# An antibody Fv against a Haliea plasmid stabilization protein

## The starting complex

The starting design was an antibody Fv lying across a mostly helical face of a plasmid stabilization protein from Haliea. The binding labels given here rest on assessments of predicted interfaces, so structures and outcomes alike were computed, not measured.

Target sequence: MLFGRQKPNQGCLPIEAAENPPFPSLTSLRHPEVEIKLLKLAQLEFEEAVTYYESEQIGLGGRFRSEVLRSISRIQQFPIAYQQFSPGTRRCLIAKFPYGIIYHYSPEQDEIVIVAIAHLHRRPDYWVSRES

Starting design: VH: QVQLQQSDAELVKPGASVKISCKASGYSFTGLHIHWVKQKPEQGLEWIGYINPKKGYTKYNEKFKGKATLTADKSSSTAYMQLNSLTSEDSAVYFCKMLFFEYWGQGTTLTVSS VL: DIVMTQSQKFMSTSLGNRVSVTCKASQNIDLMVAWFQQKPGQSPKTLIYSAFIRHSGVPDRFTGSGSGTDFTLTINNVQSEDLAEYFCQQDNRAPQTFGGGTKLEIK

In silico complex, binder last:
Amino acid sequence: MLFGRQKPNQGCLPIEAAENPPFPSLTSLRHPEVEIKLLKLAQLEFEEAVTYYESEQIGLGGRFRSEVLRSISRIQQFPIAYQQFSPGTRRCLIAKFPYGIIYHYSPEQDEIVIVAIAHLHRRPDYWVSRES
Amino acid sequence: QVQLQQSDAELVKPGASVKISCKASGYSFTGLHIHWVKQKPEQGLEWIGYINPKKGYTKYNEKFKGKATLTADKSSSTAYMQLNSLTSEDSAVYFCKMLFFEYWGQGTTLTVSS
Amino acid sequence: DIVMTQSQKFMSTSLGNRVSVTCKASQNIDLMVAWFQQKPGQSPKTLIYSAFIRHSGVPDRFTGSGSGTDFTLTINNVQSEDLAEYFCQQDNRAPQTFGGGTKLEIK
Repeated sequence: MLFGRQKPNQGCLPIEAAENPPFPSLTSLRHPEVEIKLLKLAQLEFEEAVTYYESEQIGLGGRFRSEVLRSISRIQQFPIAYQQFSPGTRRCLIAKFPYGIIYHYSPEQDEIVIVAIAHLHRRPDYWVSRES
Repeated sequence: QVQLQQSDAELVKPGASVKISCKASGYSFTGLHIHWVKQKPEQGLEWIGYINPKKGYTKYNEKFKGKATLTADKSSSTAYMQLNSLTSEDSAVYFCKMLFFEYWGQGTTLTVSS
Repeated sequence: DIVMTQSQKFMSTSLGNRVSVTCKASQNIDLMVAWFQQKPGQSPKTLIYSAFIRHSGVPDRFTGSGSGTDFTLTINNVQSEDLAEYFCQQDNRAPQTFGGGTKLEIK
């Protein structure tokens, strides 16, 4: 249970975003924008993955970037929609790529911290030491 | 760190051609596009197009098709932009930059004067 | 083509204040916006990419926010070296397009 439990085809899309209309703001109120921060190591993972995919195929890095940014936008709109993952984090799987976004949501500070943009074959807790 | 070093300023006559270079260092030259941007005084920035240095694939803004030709030399990690049939409207500062991480070259001033 | 609009051409502020530069896209571009600073006679310097990611070496007082069509660059604790012009740019769809710029004056 402490490793390797990632299931790439699970949680790829927020079930809650597609099918779940419980948000009262859907009809008359807009959700306030939650601030998003990206840890330095998560930023490096993002940049390395974009570069890797673009080197494999022209345009593939751009598509990876697009899917990551779309997922972040959905997390910003629905920060509690994705399944809890490791202690204090949630995971949003990225469509069409073997990556997940690991993030922490603080409702008290109205803030999302992206802790990792992780390849699904990485050990599932390698980001736990990232506190800065 | 990524660095983009452009060639020196150019003073040329109308009707001539010029070739501006952009040398990349501090990262792998492959995998990312090199973009070119024009800036005139009192006018905004205009995107000219890009080249993928690994495969030579290019894309152009329609406004610059026939005016600009983008090439690259992988062995020297250098991208080039050739501007043809120069007129005074081509006098500007030209920048190269990288997509995604937005590193900019220092600019190359082109002056087209009789 | 996607039009990027910076409705404020000029802004004035004092040292230590907080200012916000705004940019509006003519259609949804998700988070695909960058912000640059350009001082007279210099090349642009990237501050923010992907709407919120700070470029290497950029001070924490620069932050980016927004998504979809409305984007903001916020400068906290304005310093004298922040005297510059600020541009937004989209790269969601070619041709890449730029805002008209906002000149920040510091009094």

Numbering is sequential along each chain. Binder residues are marked VH or VL, and all others belong to the target.

VH CDR2 gathered around the loop residue Ile58, while VH CDR3 laid two phenylalanines against Val50. VL covered a hydrophobic patch comprising Ile36, Leu38, Phe46, Leu69 and Ile72, and formed salt bridges with Arg65 and Arg70. Each design was built on, and compared with, the best one so far, called the template.

## The surface around Arg65 and Leu69

Design 1 changed VH phenylalanine 100 to threonine and VL aspartate 30 to glutamine. The ring had rested on Val50, Gly62 and Arg65, and the aspartate had paired with Arg70. With these mutations, the binder was predicted to hold the target far more loosely. No reliable complex emerged. Threonine probably could not cover the surface that glycine leaves open, and glutamine gave up a charge pair, but the two effects could not be separated.

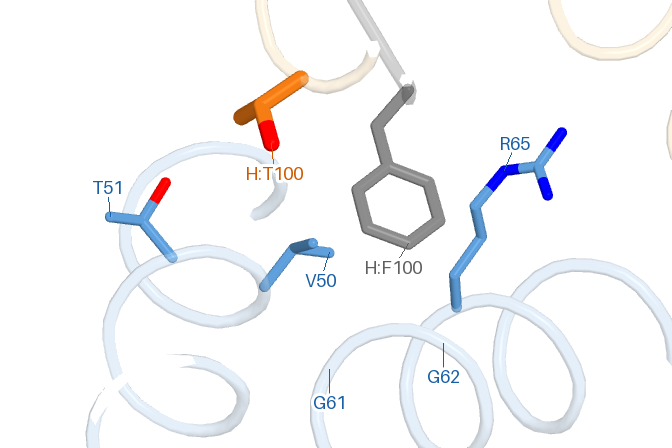
VH phenylalanine 100 to threonine near Val50, Gly62 and Arg65, with the old side chain gray, the new one orange and target residues blue. These views use one predicted model apiece and draw its polar contacts as dashes; the text goes by what most predictions agree on, which may be fewer bonds.

Design 2 changed VL leucine 31 to isoleucine, VL serine 50 to glutamate and VL phenylalanine 52 to tryptophan. The leucine had touched Leu69 and Ile72, the serine Leu69, and the phenylalanine Ile36 and Ile72. The predicted effect was much weaker binding. The Fv could not be placed with confidence, perhaps because a charge and a larger ring crowded the hydrophobic patch.

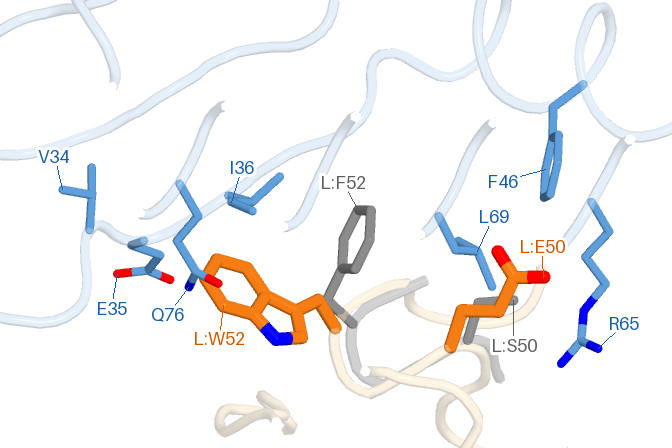
VL serine 50 to glutamate and VL phenylalanine 52 to tryptophan, with Ile36, Arg65 and Leu69.

Design 3 changed VL leucine 31 to methionine, at the site facing Leu69 and Ile72, and VL arginine 54 to lysine, where the backbone hydrogen-bonded to Gln43. It was annotated as enhancing predicted affinity and became the template. VL Met31 touched Leu69 and Ser73, and VL Lys54 kept the backbone bond. Flexible, unbranched methionine may have followed the helix surface better, although neither mutation was tested alone.

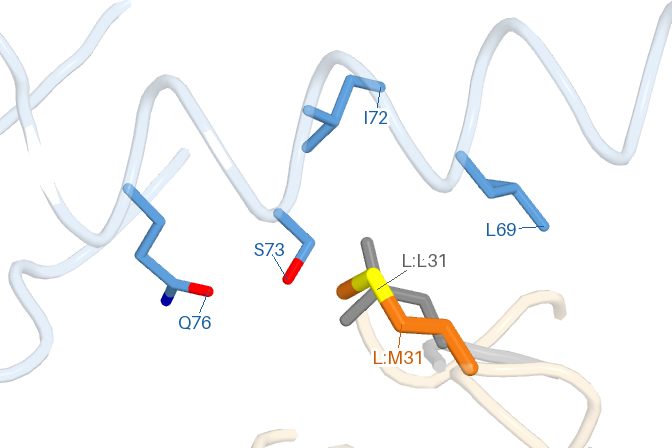
VL leucine 31 to methionine beside Leu69, Ile72 and Ser73.

Design 4 changed VH phenylalanine 100 to tyrosine and VL alanine 94 to leucine. The former had covered Val50, Gly62 and Arg65, while the latter had no consistent target contact. This design was expected to bind more tightly than the template, and both mutations were carried forward. VH Tyr100 preserved the ring contacts and added a hydrogen bond to the Gly62 backbone. That bond was a plausible source of the gain, though an indirect contribution from VL Leu94, which still made no lasting contact, remained possible.

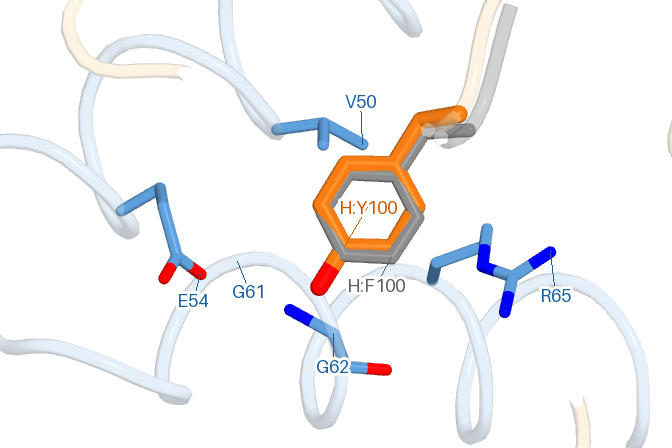
VH phenylalanine 100 to tyrosine among Val50, Gly62 and Arg65.

## The VH loops and the stretch from Thr51 to Ile58

Design 5 changed VH glycine 31 to isoleucine, VH lysine 54 to arginine and VL lysine 54 to leucine. The VH residues had only grazed Glu54 and Ser55, respectively, and the VL backbone had bonded to Gln43. The computed call was no real difference, so the template stood. VH Ile31 reached Thr51, Glu54 and Ser55, and VH Arg54 bonded to the backbone of the latter two. Meanwhile, VH His33 lost its Glu54 hydrogen bond and its Ile58 contact, so gains and losses may have cancelled. VL Leu54 retained the Gln43 bond, as befits a main-chain interaction.

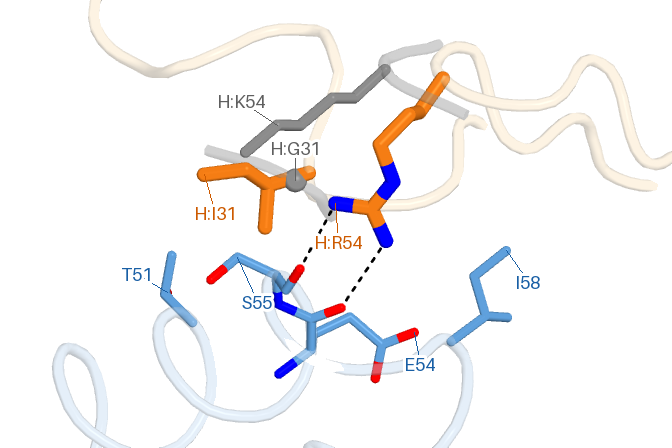
VH glycine 31 to isoleucine and VH lysine 54 to arginine, facing Thr51, Glu54 and Ser55.

Design 6 changed VH asparagine 52 to arginine, VL tyrosine 49 to serine and VL aspartate 91 to glutamate. These residues had supplied, in order, an Ile58 contact, hydrogen bonds to Gln43 and Glu47, and the Arg65 salt bridge. The resulting binder was modelled as gripping far more loosely, and its position was uncertain. Serine presumably lacked the reach of tyrosine, while the two longer side chains may have fitted poorly.

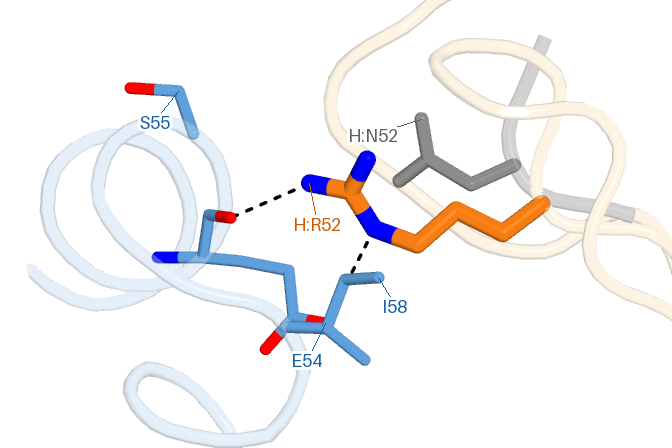
VH asparagine 52 to arginine near Glu54, Ser55 and Ile58.

Design 7 changed VH tyrosine 50 to phenylalanine, VH asparagine 52 to isoleucine and VL aspartate 30 to asparagine. The tyrosine had no stable target contact, the asparagine had touched Ile58, and the aspartate had paired with Arg70. Binding was predicted to be neither stronger nor weaker, and the template was kept. VH Phe50 stayed clear of the target and VH Ile52 still met Ile58. VL Asn30 traded the salt bridge for a Ser66 backbone bond and a Leu69 contact, while VH Leu32 and VH His33 lost contacts with Glu54 and Ile58, respectively. The Arg70 charge pair therefore seemed replaceable.

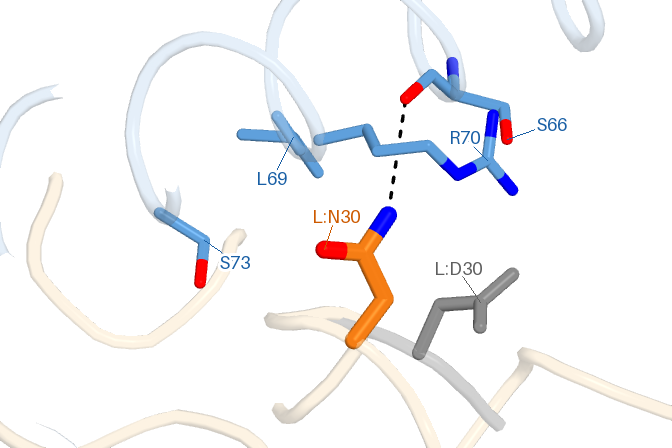
VL aspartate 30 to asparagine, with Ser66, Leu69 and Arg70.

Design 8 changed VH glycine 31 to isoleucine and VH asparagine 52 to alanine, at the sites bordering Glu54 and Ile58. It was annotated as lowering predicted affinity and was set aside. VH Ile31 made the same contacts as in design 5. VH Ala52 still touched Ile58, but VH Lys55 no longer did, suggesting that so small a residue supported the loop less well.

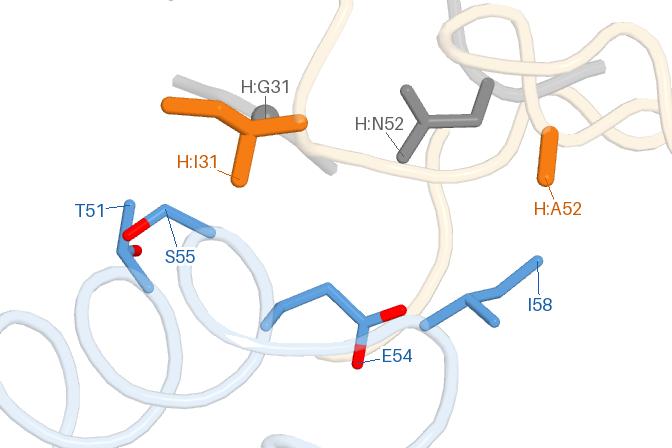
VH glycine 31 to isoleucine and VH asparagine 52 to alanine, with Thr51, Glu54, Ser55 and Ile58.

Design 9 changed VH glycine 31 to isoleucine, VH leucine 32 to phenylalanine and VH lysine 54 to arginine. The leucine had leaned on Glu54, while the other two had merely brushed Glu54 and Ser55, respectively. Tighter binding was expected, and this design became the template. VH Ile31 and VH Phe32 both met Thr51 and Glu54, VH Arg54 bonded to the Glu54 backbone, and VH Tyr100 gained Gly61. VH His33 again lost its Glu54 and Ile58 contacts, and VL Tyr49 lost its Gln43 bond. Broader coverage of the helix probably outweighed these losses. The contrast with design 5 pointed to VH Phe32, but the two also differed at VL position 54.

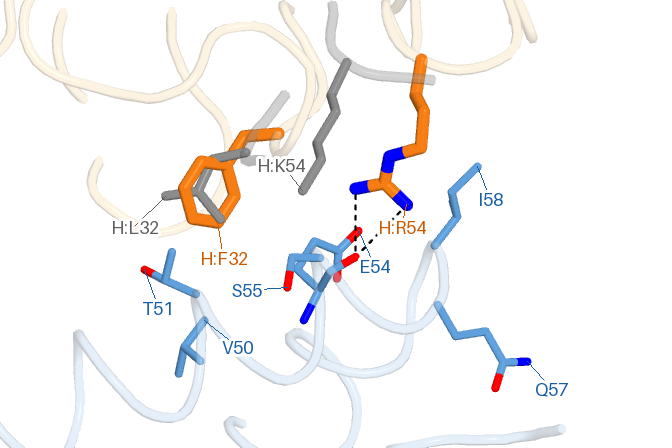
VH leucine 32 to phenylalanine and VH lysine 54 to arginine, with Thr51, Glu54 and Ser55.

Design 10 changed VH asparagine 52 to alanine and VL methionine 32 to asparagine, replacing residues that had touched Ile58 and Ser66. The predicted call was far worse. The Fv adopted a different pose, with VH Ala52 off the target and VL Asn32 hydrogen-bonded to Lys40. Shrinking side chains in both domains may have undermined the original arrangement.

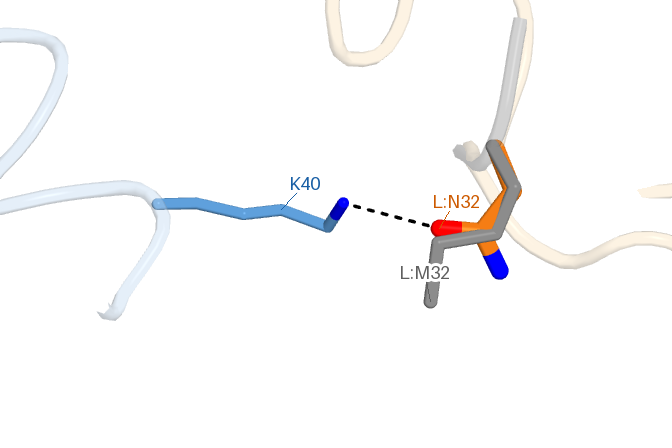
VL methionine 32 to asparagine, shown with Lys40.

## The hydrophobic patch under VL and the VH contact loops

Design 11 changed VL tyrosine 49 to aspartate and VL isoleucine 53 to valine. The tyrosine had bonded to Glu47, and the isoleucine had nestled against Leu38, Gln43 and Phe46. With this pair in place, much looser binding was predicted. No dependable pose was found. Aspartate probably fell short of Glu47 or repelled it, and valine offered less hydrophobic surface.

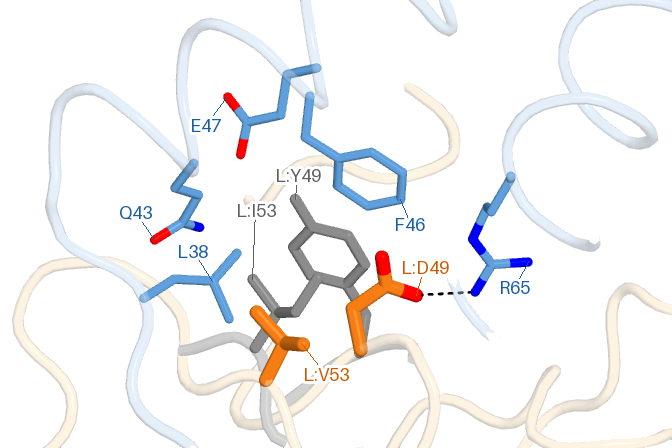
VL tyrosine 49 to aspartate and VL isoleucine 53 to valine, with Leu38, Gln43, Phe46 and Glu47.

Design 12 changed VH isoleucine 31 to tyrosine and VL methionine 31 to aspartate. The isoleucine had covered Thr51, Glu54 and Ser55, and the methionine Leu69, Ile72 and Ser73. The expected effect was a large weakening of binding, and the complex was poorly defined. Burying a carboxylate against aliphatic residues would be costly, and the tyrosine may have been too bulky.

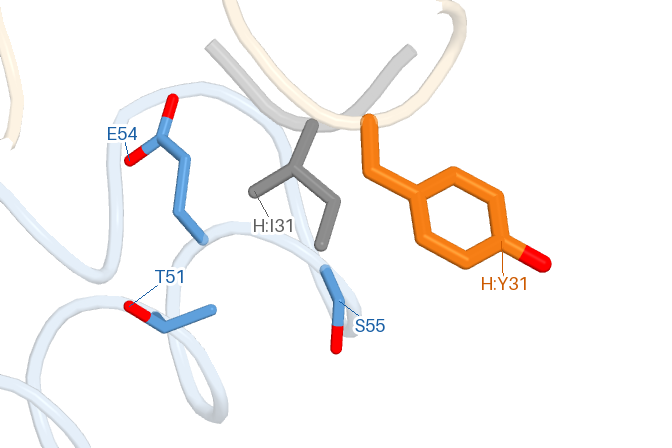
VH isoleucine 31 to tyrosine opposite Thr51, Glu54 and Ser55.

Design 13 changed VH isoleucine 31 to tyrosine, VL methionine 31 to leucine and VL isoleucine 53 to tyrosine. These sites had faced the Thr51 region, the Leu69 region and the Leu38 and Phe46 pair, respectively. It was annotated as sharply lowering predicted affinity, with no convincing placement of the Fv. Because the starting design had accommodated VL Leu31, the two large rings were the likelier cause.

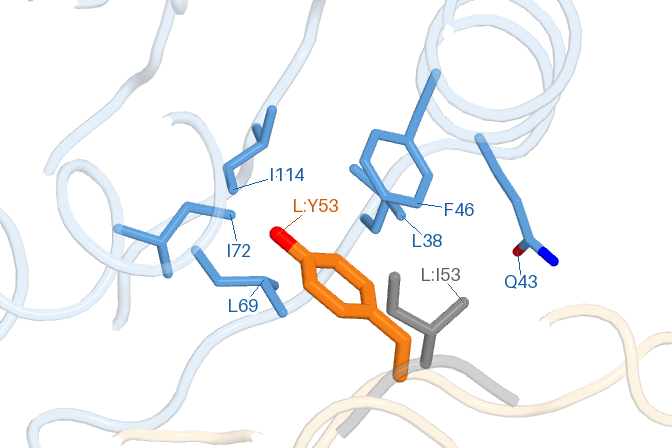
VL isoleucine 53 to tyrosine beside Leu38, Gln43 and Phe46.

Design 14 changed VH asparagine 52 to tryptophan, next to Ile58, and VL methionine 31 to isoleucine, next to Leu69, Ile72 and Ser73. It was expected to bind far more weakly than the template, and its pose was unresolved. Tryptophan, like arginine earlier, may have overfilled a site that accepted isoleucine. Branching close to the backbone may also have hindered VL Ile31.

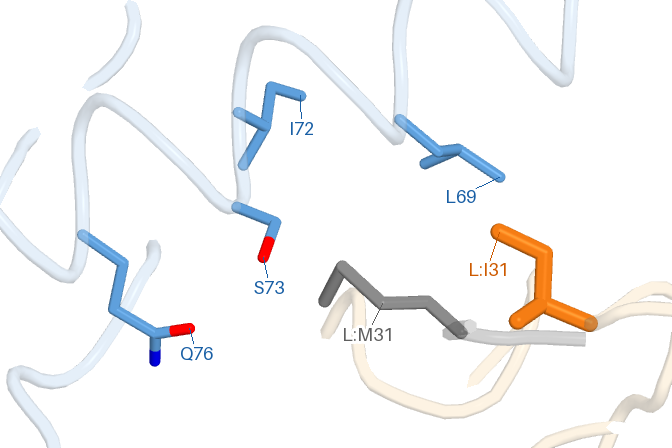
VL methionine 31 to isoleucine near Leu69, Ile72 and Ser73.

Design 15 changed VH phenylalanine 32 to alanine, VH tyrosine 100 to phenylalanine and VL methionine 31 to isoleucine. The first had touched Thr51 and Glu54, the second had spanned Val50 to Arg65 and bonded to Gly62, and the third had lain along Leu69, Ile72 and Ser73. The computed call was far worse, without a trustworthy complex. Removing a ring and a hydroxyl probably contributed, though VL Ile31 had also accompanied two earlier large losses.

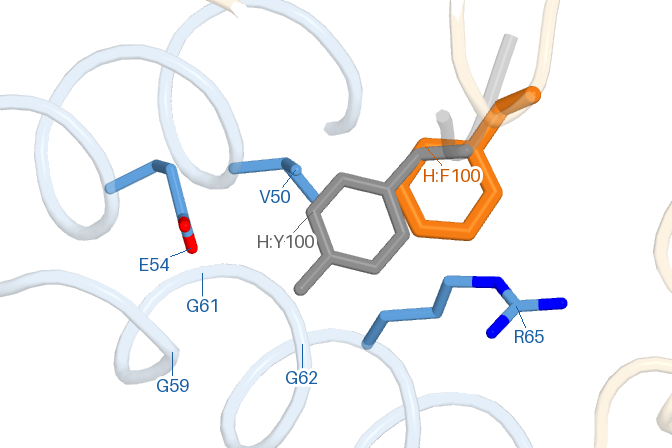
VH tyrosine 100 to phenylalanine, with Val50, Glu54, Gly62 and Arg65.

Design 16 changed VH arginine 54 to valine, VL methionine 32 to histidine and VL phenylalanine 52 to glycine. The arginine had engaged Glu54 and Ser55, the methionine Ser66, and the phenylalanine Ile36 and Ile72. Once mutated, the binder was predicted to attach far more loosely, and no clear pose remained. Glycine presumably left part of the hydrophobic patch uncovered, and valine could not supply the arginine's side-chain hydrogen bond.

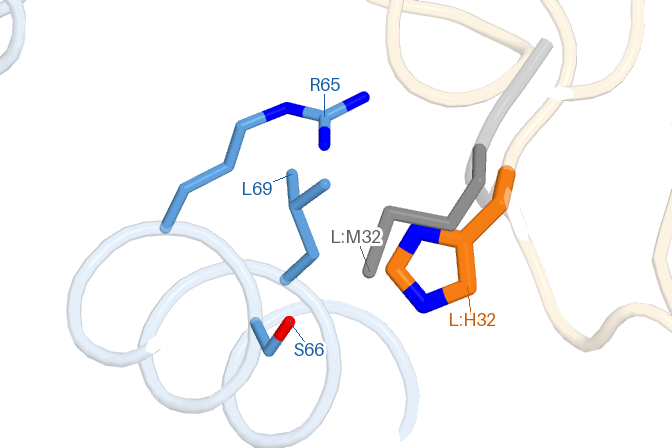
VL methionine 32 to histidine near Arg65, Ser66 and Leu69.

## The assembled interface

Design 9 was the best overall, with a confidently modelled interface and far stronger predicted binding than the start. It carried VH Ile31, VH Phe32, VH Arg54, VH Tyr100, VL Met31, VL Lys54 and VL Leu94.

Final design: VH: QVQLQQSDAELVKPGASVKISCKASGYSFTIFHIHWVKQKPEQGLEWIGYINPRKGYTKYNEKFKGKATLTADKSSSTAYMQLNSLTSEDSAVYFCKMLYFEYWGQGTTLTVSS VL: DIVMTQSQKFMSTSLGNRVSVTCKASQNIDMMVAWFQQKPGQSPKTLIYSAFIKHSGVPDRFTGSGSGTDFTLTINNVQSEDLAEYFCQQDNRLPQTFGGGTKLEIK

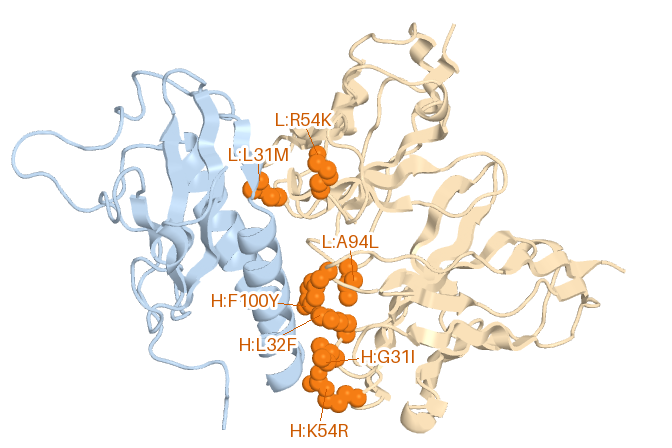
The whole final complex, with the target pale blue, the binder pale orange and side chains that differ from the start as orange spheres.

## What the target wanted

Because mutations always came in groups, the preferences at single positions were inferences. Under VH, the predictions favored bulky nonpolar residues against Thr51 and Glu54, as in VH Ile31 with VH Phe32, and a long hydrogen-bond donor such as VH Arg54 reaching the target backbone. They also favored an aromatic ring bearing a hydroxyl near Gly62, as in VH Tyr100, and a medium-sized residue beside Ile58 at VH position 52.

Under VL, they favored closely fitted hydrophobic side chains: flexible VL Met31 along Leu69 and Ile72, VL Met32 at Ser66, VL Phe52 on Ile36 and Ile72, and VL Ile53 on Leu38 and Phe46. The best design also retained VL Tyr49 for Glu47 and VL Asp91 for Arg65, whereas the Arg70 salt bridge and the side chain at VL position 54 appeared more forgiving.

The predictions disfavored designs that put acids against the hydrophobic patch or near Glu47, truncated the contacting aromatic residues, placed isoleucine at VL position 31, or introduced larger rings at VH positions 31 and 52 or VL positions 52 and 53.